The starting design is a nanobody directed at an antibiotic biosynthesis monooxygenase from Bacillaceae, and it lies across a helical stretch of the target and the adjoining strands. All structures and binding effects described here come from computation, and none has been measured at the bench.

Target sequence: MQLQLRLLQANEEKGGELFRSLSKVAKSSREENGCIQYVLHRSLEDEDVYVLYETWTDEEALHNHIQSAHYQTYRSEIEPIVKDRSVYKLEKLGS

Starting nanobody: QVQLQESGGGLVQAGGSLRLSCAASGSSLRINAMGWYRQAPGKQREFVAISVKGEITLAGSVKGRFTISRDNAKNTVYLQMNSLEPEDTAVYYCNVELDSDEYWGQGTQVTVSA

Predicted starting complex, target first:
Amino acid sequence: MQLQLRLLQANEEKGGELFRSLSKVAKSSREENGCIQYVLHRSLEDEDVYVLYETWTDEEALHNHIQSAHYQTYRSEIEPIVKDRSVYKLEKLGS
Amino acid sequence: QVQLQESGGGLVQAGGSLRLSCAASGSSLRINAMGWYRQAPGKQREFVAISVKGEITLAGSVKGRFTISRDNAKNTVYLQMNSLEPEDTAVYYCNVELDSDEYWGQGTQVTVSA
Repeated sequence: MQLQLRLLQANEEKGGELFRSLSKVAKSSREENGCIQYVLHRSLEDEDVYVLYETWTDEEALHNHIQSAHYQTYRSEIEPIVKDRSVYKLEKLGS
Repeated sequence: QVQLQESGGGLVQAGGSLRLSCAASGSSLRINAMGWYRQAPGKQREFVAISVKGEITLAGSVKGRFTISRDNAKNTVYLQMNSLEPEDTAVYYCNVELDSDEYWGQGTQVTVSA
């Protein structure tokens, strides 16, 4: 199981555009074989900050996602409208 | 292990041209995206250009002046910068998405004199 967080901060006045791009890629990503979860969040403290929480069955499922047309469209769309983007690969700790 | 080698920076007069290159070392690399970012002194790093599987996107401030291209056989991305302005002065960084990971170059200085 591969867990990722993607944090994205929109440029000034680009929050709506970023939201629309993230919503589109999330819809397509949830339809992929090997996508367990793909959930879009907005920060309650900064309305220009969005977070994707992603769970994939394995590394190959994540790789196939990154090679997909909807991922490539998302990457091209967001780069000119974000000022910061981070990706964290996560390991679930016991709880 | 992935290494990025950037080159092509330097000093140029306004109106001039430079060509930056960034080569990713390794064999059988699954490169998804290659791009360029820049950071001027005292400013945040900003997007310049990206190539995602042959699809090209340029920042609005450089459209018509800059072009990006890739040589996939050499795992190399190029930034052709024409009609340079003093406002283009910055450290230019290569960014590569390989598999599910991202890599950043060390940066190359571009200085445009009036």

Residues are numbered sequentially along each chain, without an antibody numbering scheme. In CDR1, R30 forms a salt bridge with target E60 and a hydrogen bond to target H63, while N32 rests on target I66. CDR2 follows the helical surface from target Q67 to P80, and framework residues Y37 and F47 meet target E79. In CDR3, E97 engages target Y71 and R75, and D101 and E102 pair with K89 and R85, respectively, on the target's strand surface.

## Step 1: V52Y and E97V

Together, V52Y in CDR2 and E97V in CDR3 give a poorer predicted binder. V52 had rested against target Q72, while E97 had a hydrogen bond to target Y71 and a salt bridge to R75. Valine can make neither bond, and tyrosine may crowd the helix, but the variant has no reliable placement and the two effects cannot be separated.

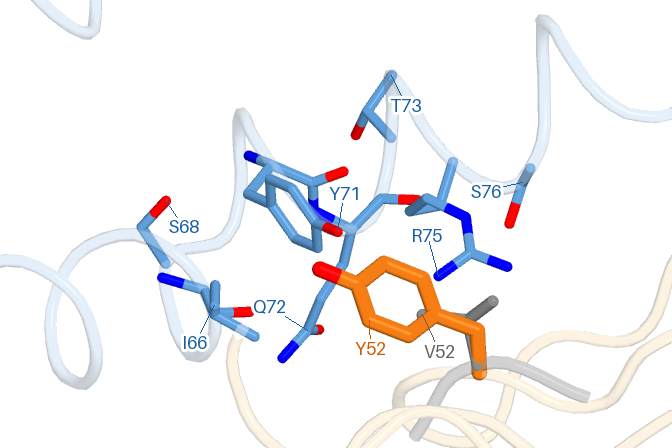
V52Y overlaid on the earlier pose near target Q72, R75 and S76, with the old side chain gray, the new one orange and target residues blue. Here and below, any dashes link polar atoms that lie close in one sampled model; the discussion ignores those that don't recur across predictions.

## Step 2: R30K

R30K in CDR1 is predicted to be neutral and is not kept. Lysine retains the charge but loses arginine's contacts with target E60 and H63, while binder D99 gains packing on that histidine. Either this compensates, or the arginine contacts contribute little.

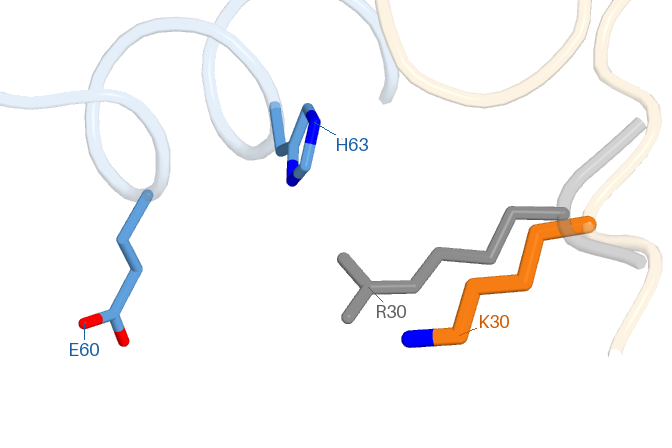
R30K beside target E60 and H63.

## Step 3: E55K

With E55K in CDR2, the design ranks better and becomes the running best. Glutamate only grazed target S76, whereas lysine lies against it. The longer side chain may reach the helix more easily, and reversing the charge may suit a surface that includes target E79, although no salt bridge appears.

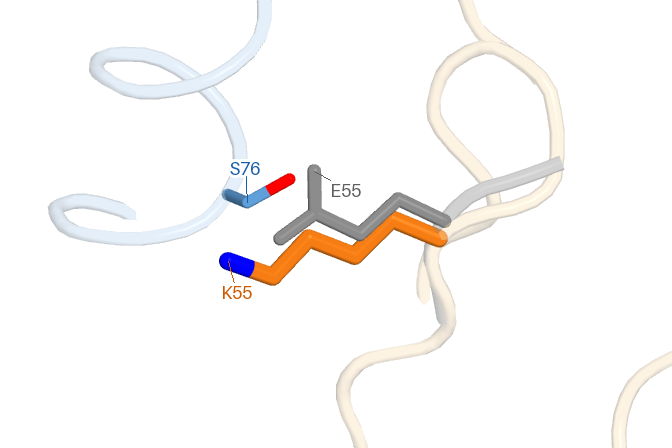
E55K beside target S76.

## Step 4: A33Q, I50Y and E97G

Combining A33Q in CDR1, I50Y in CDR2 and E97G in CDR3 is predicted to be strongly deleterious. A33 had lightly touched target R75, and I50 had packed against target E79. Both side chains grow, while glycine removes the bonds to target Y71 and R75. Crowding and lost charge pairing are both plausible, but no dependable pose emerges to distinguish them.

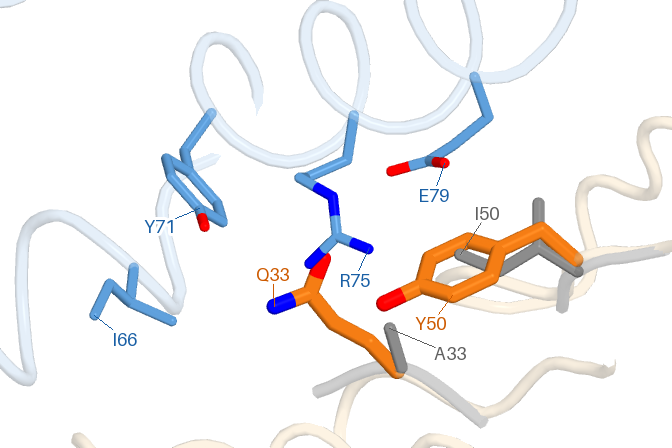
I50Y and A33Q overlaid on the earlier pose, with target I66, Y71, R75 and E79.

## Step 5: N32A, E97T and D99S

The variant carrying N32A in CDR1 with E97T and D99S in CDR3 ranks far worse. The original residues contacted target I66, the Y71 and R75 pair, and H63, respectively, and the new complex cannot be modelled with confidence. Threonine is short and uncharged, so the loss of the salt bridge to target R75 is a reasonable suspect, though not an isolated one.

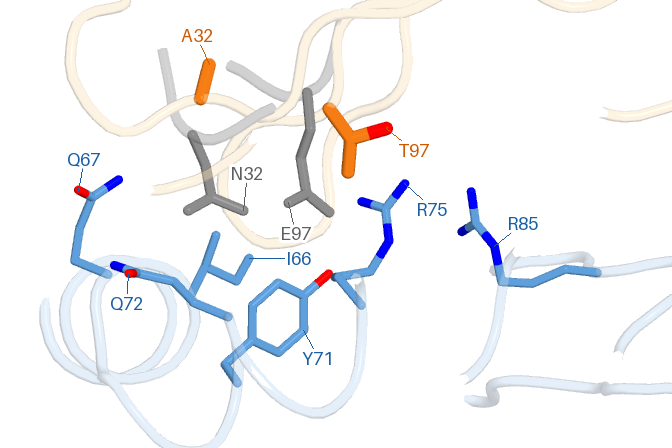
E97T and N32A superimposed on the earlier pose near target I66, Y71 and R75.

## Step 6: D99P and D101Y

With D99P and D101Y in CDR3, the nanobody is expected to be a weaker binder. Proline preserves the packing on target H63, but tyrosine gives up the salt bridge to target K89 and finds no stable partner. Binder S100 also loses target L62 and K89, and binder T57 loses target P80, suggesting a disturbance that spreads beyond the mutated sites.

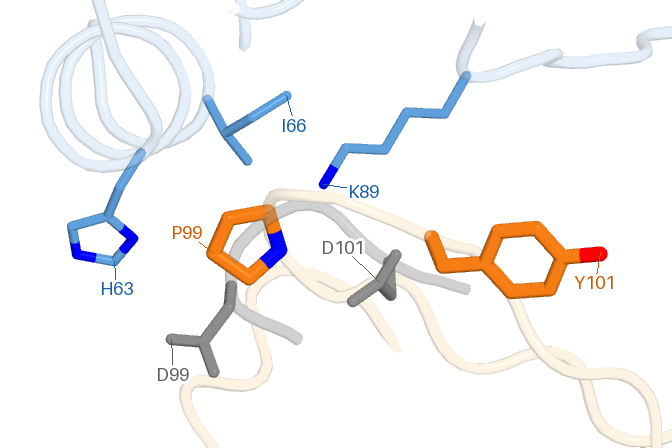
D99P and D101Y with target H63, I66 and K89.

## Step 7: T57S

T57S in CDR2 is predicted to be beneficial and joins E55K in the running best. Threonine lay against target P80, while serine sits on target S76 and hydrogen bonds to its backbone. Binder K55 gains packing on target Q72 and T73, although binder E102 loses a salt bridge to target R75. Removing a methyl group may let CDR2 settle closer to the helix.

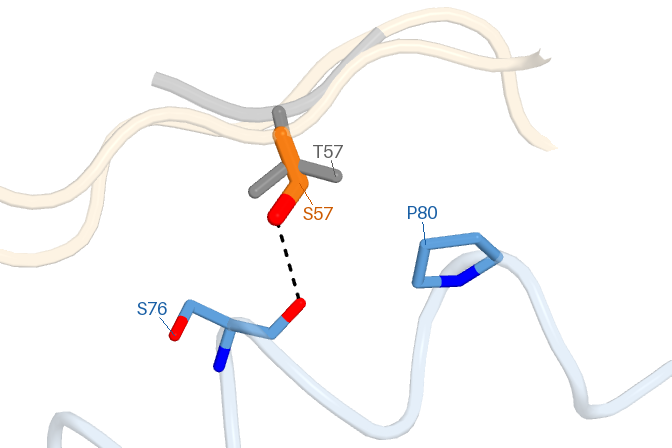
T57S with target S76 and P80.

## Step 8: K53Y, S57F and E97F

Introducing K53Y and S57F in CDR2 with E97F in CDR3 yields a much poorer predicted binder. The replaced residues made hydrogen bonds to target Q67, the S76 backbone and Y71, respectively, and E97 also paired with target R75. The variant's placement is uncertain. Aromatic rings may be too bulky for these polar sites, but no single mutation can be blamed.

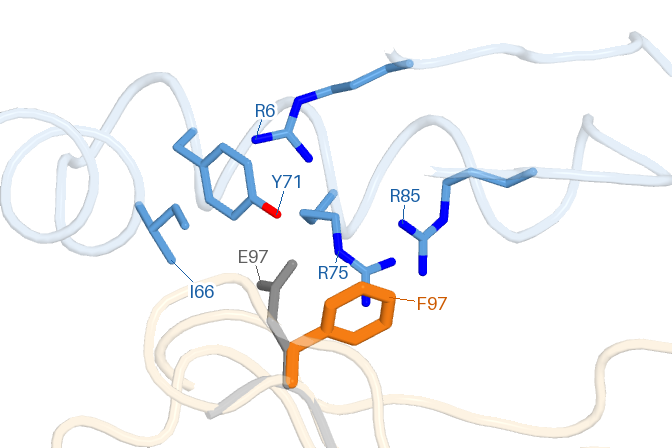
E97F overlaid on the earlier pose among target R6, I66, Y71, R75 and R85.

## Step 9: E102D

On its own, E102D in CDR3 ranks worse. The shorter acid keeps the salt bridge to target R85. Elsewhere in the loop, D99 trades packing on target H63 for a hydrogen bond, and S100 gains a hydrogen bond to target Q4. These contacts do not explain the decline.

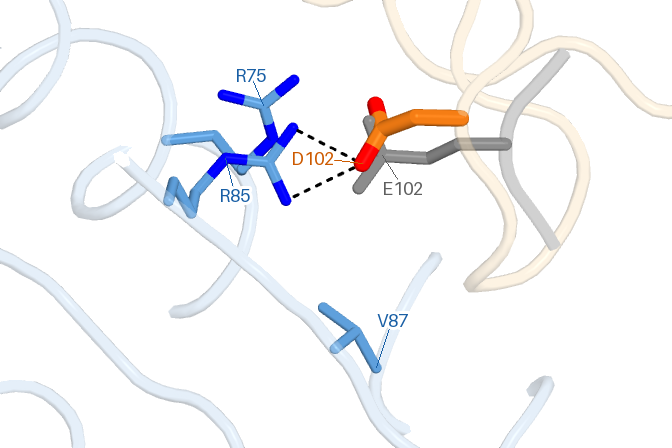
E102D with target R75, R85 and V87.

## Step 10: K53G and D101S

K53G in CDR2 and D101S in CDR3 leave the ranking about the same, and the running best stands. Glycine gives up a hydrogen bond to target Q67 and most of the contact with Q72. Serine replaces the salt bridge to target K89 with a hydrogen bond. Neither original side chain appears essential, unless opposing effects cancel.

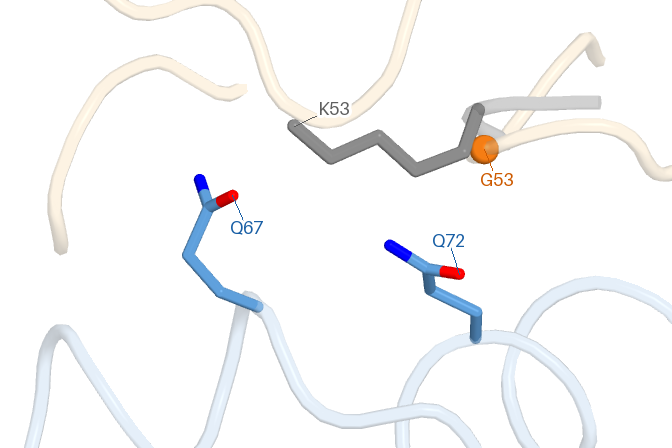
K53G beside target Q67 and Q72.

## Step 11: N32G

The CDR1 mutation N32G is predicted to be neutral, so the running best is unchanged. Asparagine's packing on target I66 disappears, and glycine only brushes target Q67. Binder E97 picks up contact with target I66, while binder V52 loses contact with target R75. The gain may roughly offset the losses.

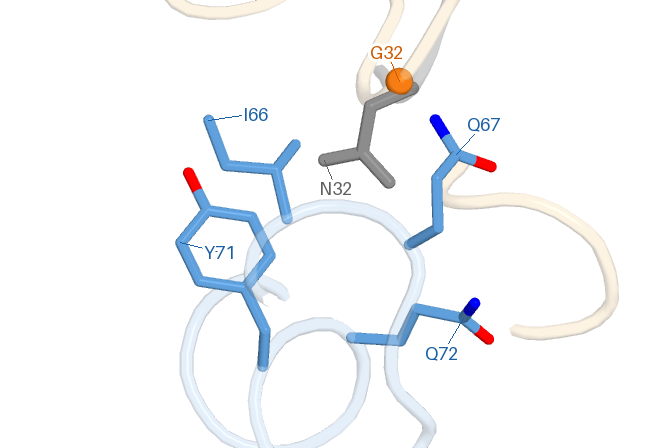
N32G with target I66, Q67, Y71 and Q72.

## Step 12: N95R

N95R, at the base of CDR3, is expected to make a weaker binder. Asparagine sat just within reach of target R75 and R85. Arginine gains a salt bridge to target E79 but brings its positive charge close to both target arginines, and repulsion probably outweighs the new pairing. Other contacts rearrange too, including the loss of binder E97's packing on target Y71.

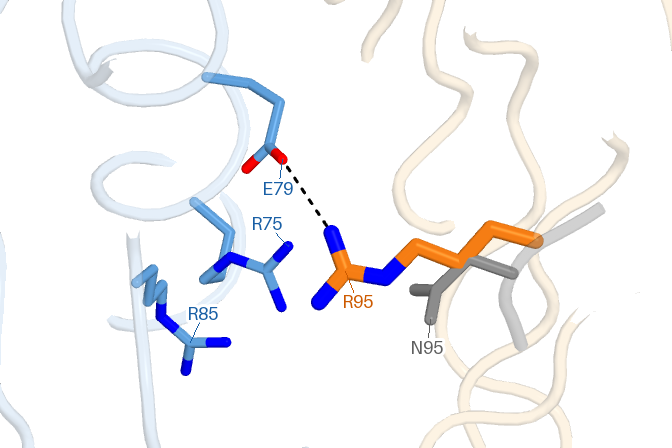
N95R among target R75, E79 and R85.

## Step 13: N32G, K53G and E102D

Made together, N32G, K53G and E102D, one in each CDR, give a better predicted binder, and all are carried forward. The glycines retain only glancing contact with target I66, Q67 and Q72, and D102 still pairs with target R85. The backbone of binder D99 now hydrogen bonds to target K89, while binder S100 shifts its hydrogen bond from that lysine to target Q4.

None of these mutations improved the ranking in its earlier setting, so their effects appear to depend on one another. Trimming both side chains beside the helix may allow a seating that suits the shorter acid.

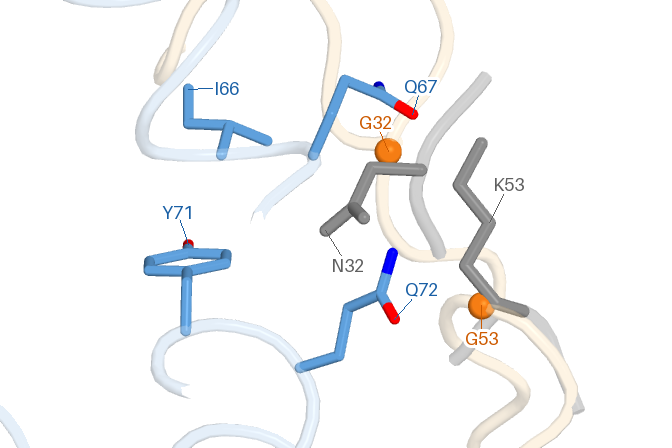
N32G and K53G with target I66, Q67, Y71 and Q72.

## Step 14: I31M and A33D

The CDR1 pair I31M and A33D ranks far worse. I31 had bonded through its backbone to target Q67, and A33 lay at the edge of target R75. Although aspartate might seem a natural partner for that arginine, the variant adopts no trustworthy pose. There may be too little room for a carboxylate, or methionine may reshape the loop.

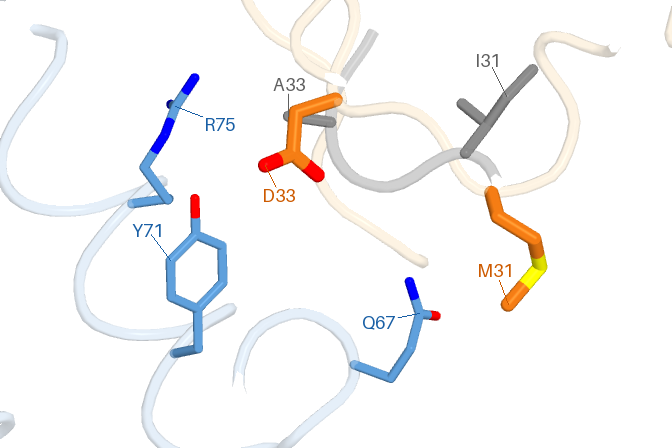
I31M and A33D superimposed on the earlier pose, with target Q67, Y71 and R75.

## Step 15: D99G

D99G in CDR3 is predicted to be highly deleterious. The backbone hydrogen bond to target K89 is lost, leaving glycine in faint contact with target H63 and I66, and binder S100 switches from target Q4 back to K89. Since glycine could in principle make the same backbone bond, aspartate probably helps by holding the loop in a suitable shape.

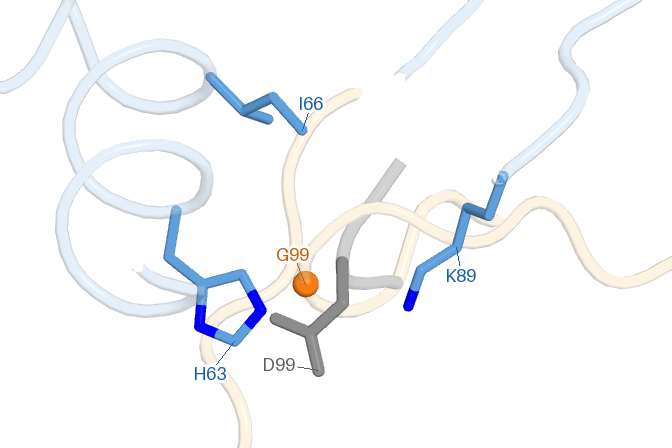
D99G with target H63, I66 and K89.

## Step 16: G53F

Placing G53F in CDR2 produces a far poorer predicted binder. Glycine scarcely reached target Q72, and with phenylalanine the nanobody can no longer be placed reliably. Flexible lysine was tolerated here, so the difficulty may lie in fitting a broad, rigid ring beside the helix. This agrees with the K53Y combination in step 8.

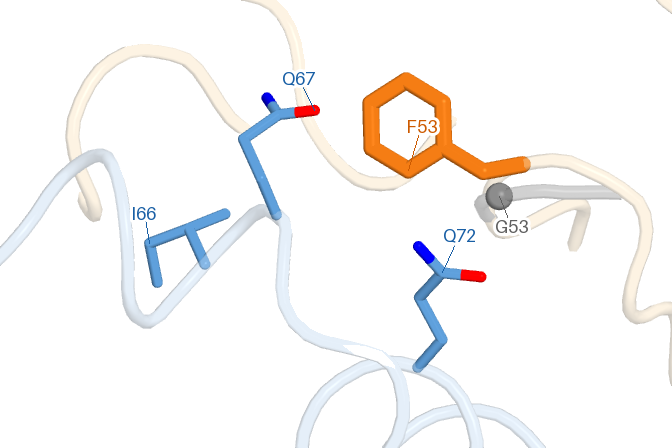
G53F overlaid on the earlier pose near target I66, Q67 and Q72.

## Step 17: S57A and D101L

With S57A in CDR2 and D101L in CDR3, the design is expected to be a stronger binder, and both mutations are kept. Alanine loses the hydrogen bond to the target S76 backbone but still packs against S76 and P80. Leucine loses the salt bridge to target K89 yet stays against that residue, plausibly along its hydrocarbon stem. Nonpolar contact may serve here at a lower cost in shedding water, though neither mutation can be credited separately.

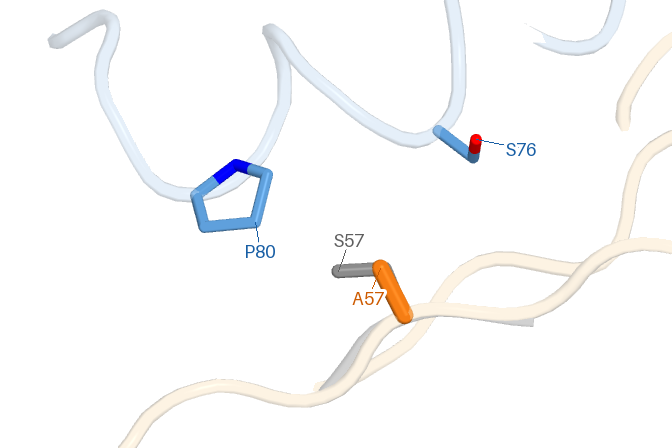
S57A with target S76 and P80.

## What the target favors

The best design overall comes from step 17 and ranks far better than the start. It carries N32G, K53G, E55K, T57A (by way of serine), D101L and E102D.

Final nanobody: QVQLQESGGGLVQAGGSLRLSCAASGSSLRIGAMGWYRQAPGKQREFVAISVGGKIALAGSVKGRFTISRDNAKNTVYLQMNSLEPEDTAVYYCNVELDSLDYWGQGTQVTVSA

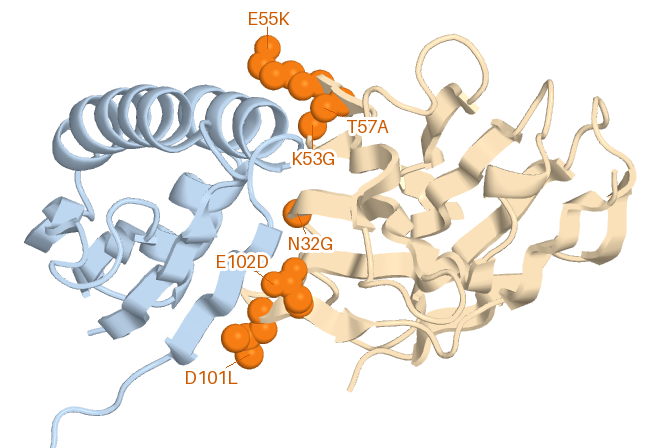
The final complex, with the target pale blue, the binder pale orange and side chains that differ from the start as orange spheres.

In this confidently modelled interface, the predictions favor glutamate at binder position 97, facing target Y71 and R75. Every variant replacing it ranks worse, although each also carries other mutations. An acid at binder 102 pairs with target R85, with aspartate favored only alongside glycines at 32 and 53. Along the strands, the favored CDR3 keeps D99, offers S100 to target Q4 and R6, and lays L101 against target K89.

On the helical surface, the predictions favor a small residue at binder 57 against target S76 and P80, and lysine at 55 over target Q72 and T73. Binder Y37, F47 and I50 surround target E79, V52 packs on target Q72, R75 and S76, and the I31 backbone bonds to target Q67, but their individual contributions are untested. Binder R30 pairs with target E60, though lysine ranks about as well.

The predictions argue against an aromatic ring at binder 53, glycine at 99 and arginine at 95, where it approaches target R75 and R85. Less certainly, because the evidence comes from combined mutations, they also disfavor larger side chains at binder 33, 50 and 52.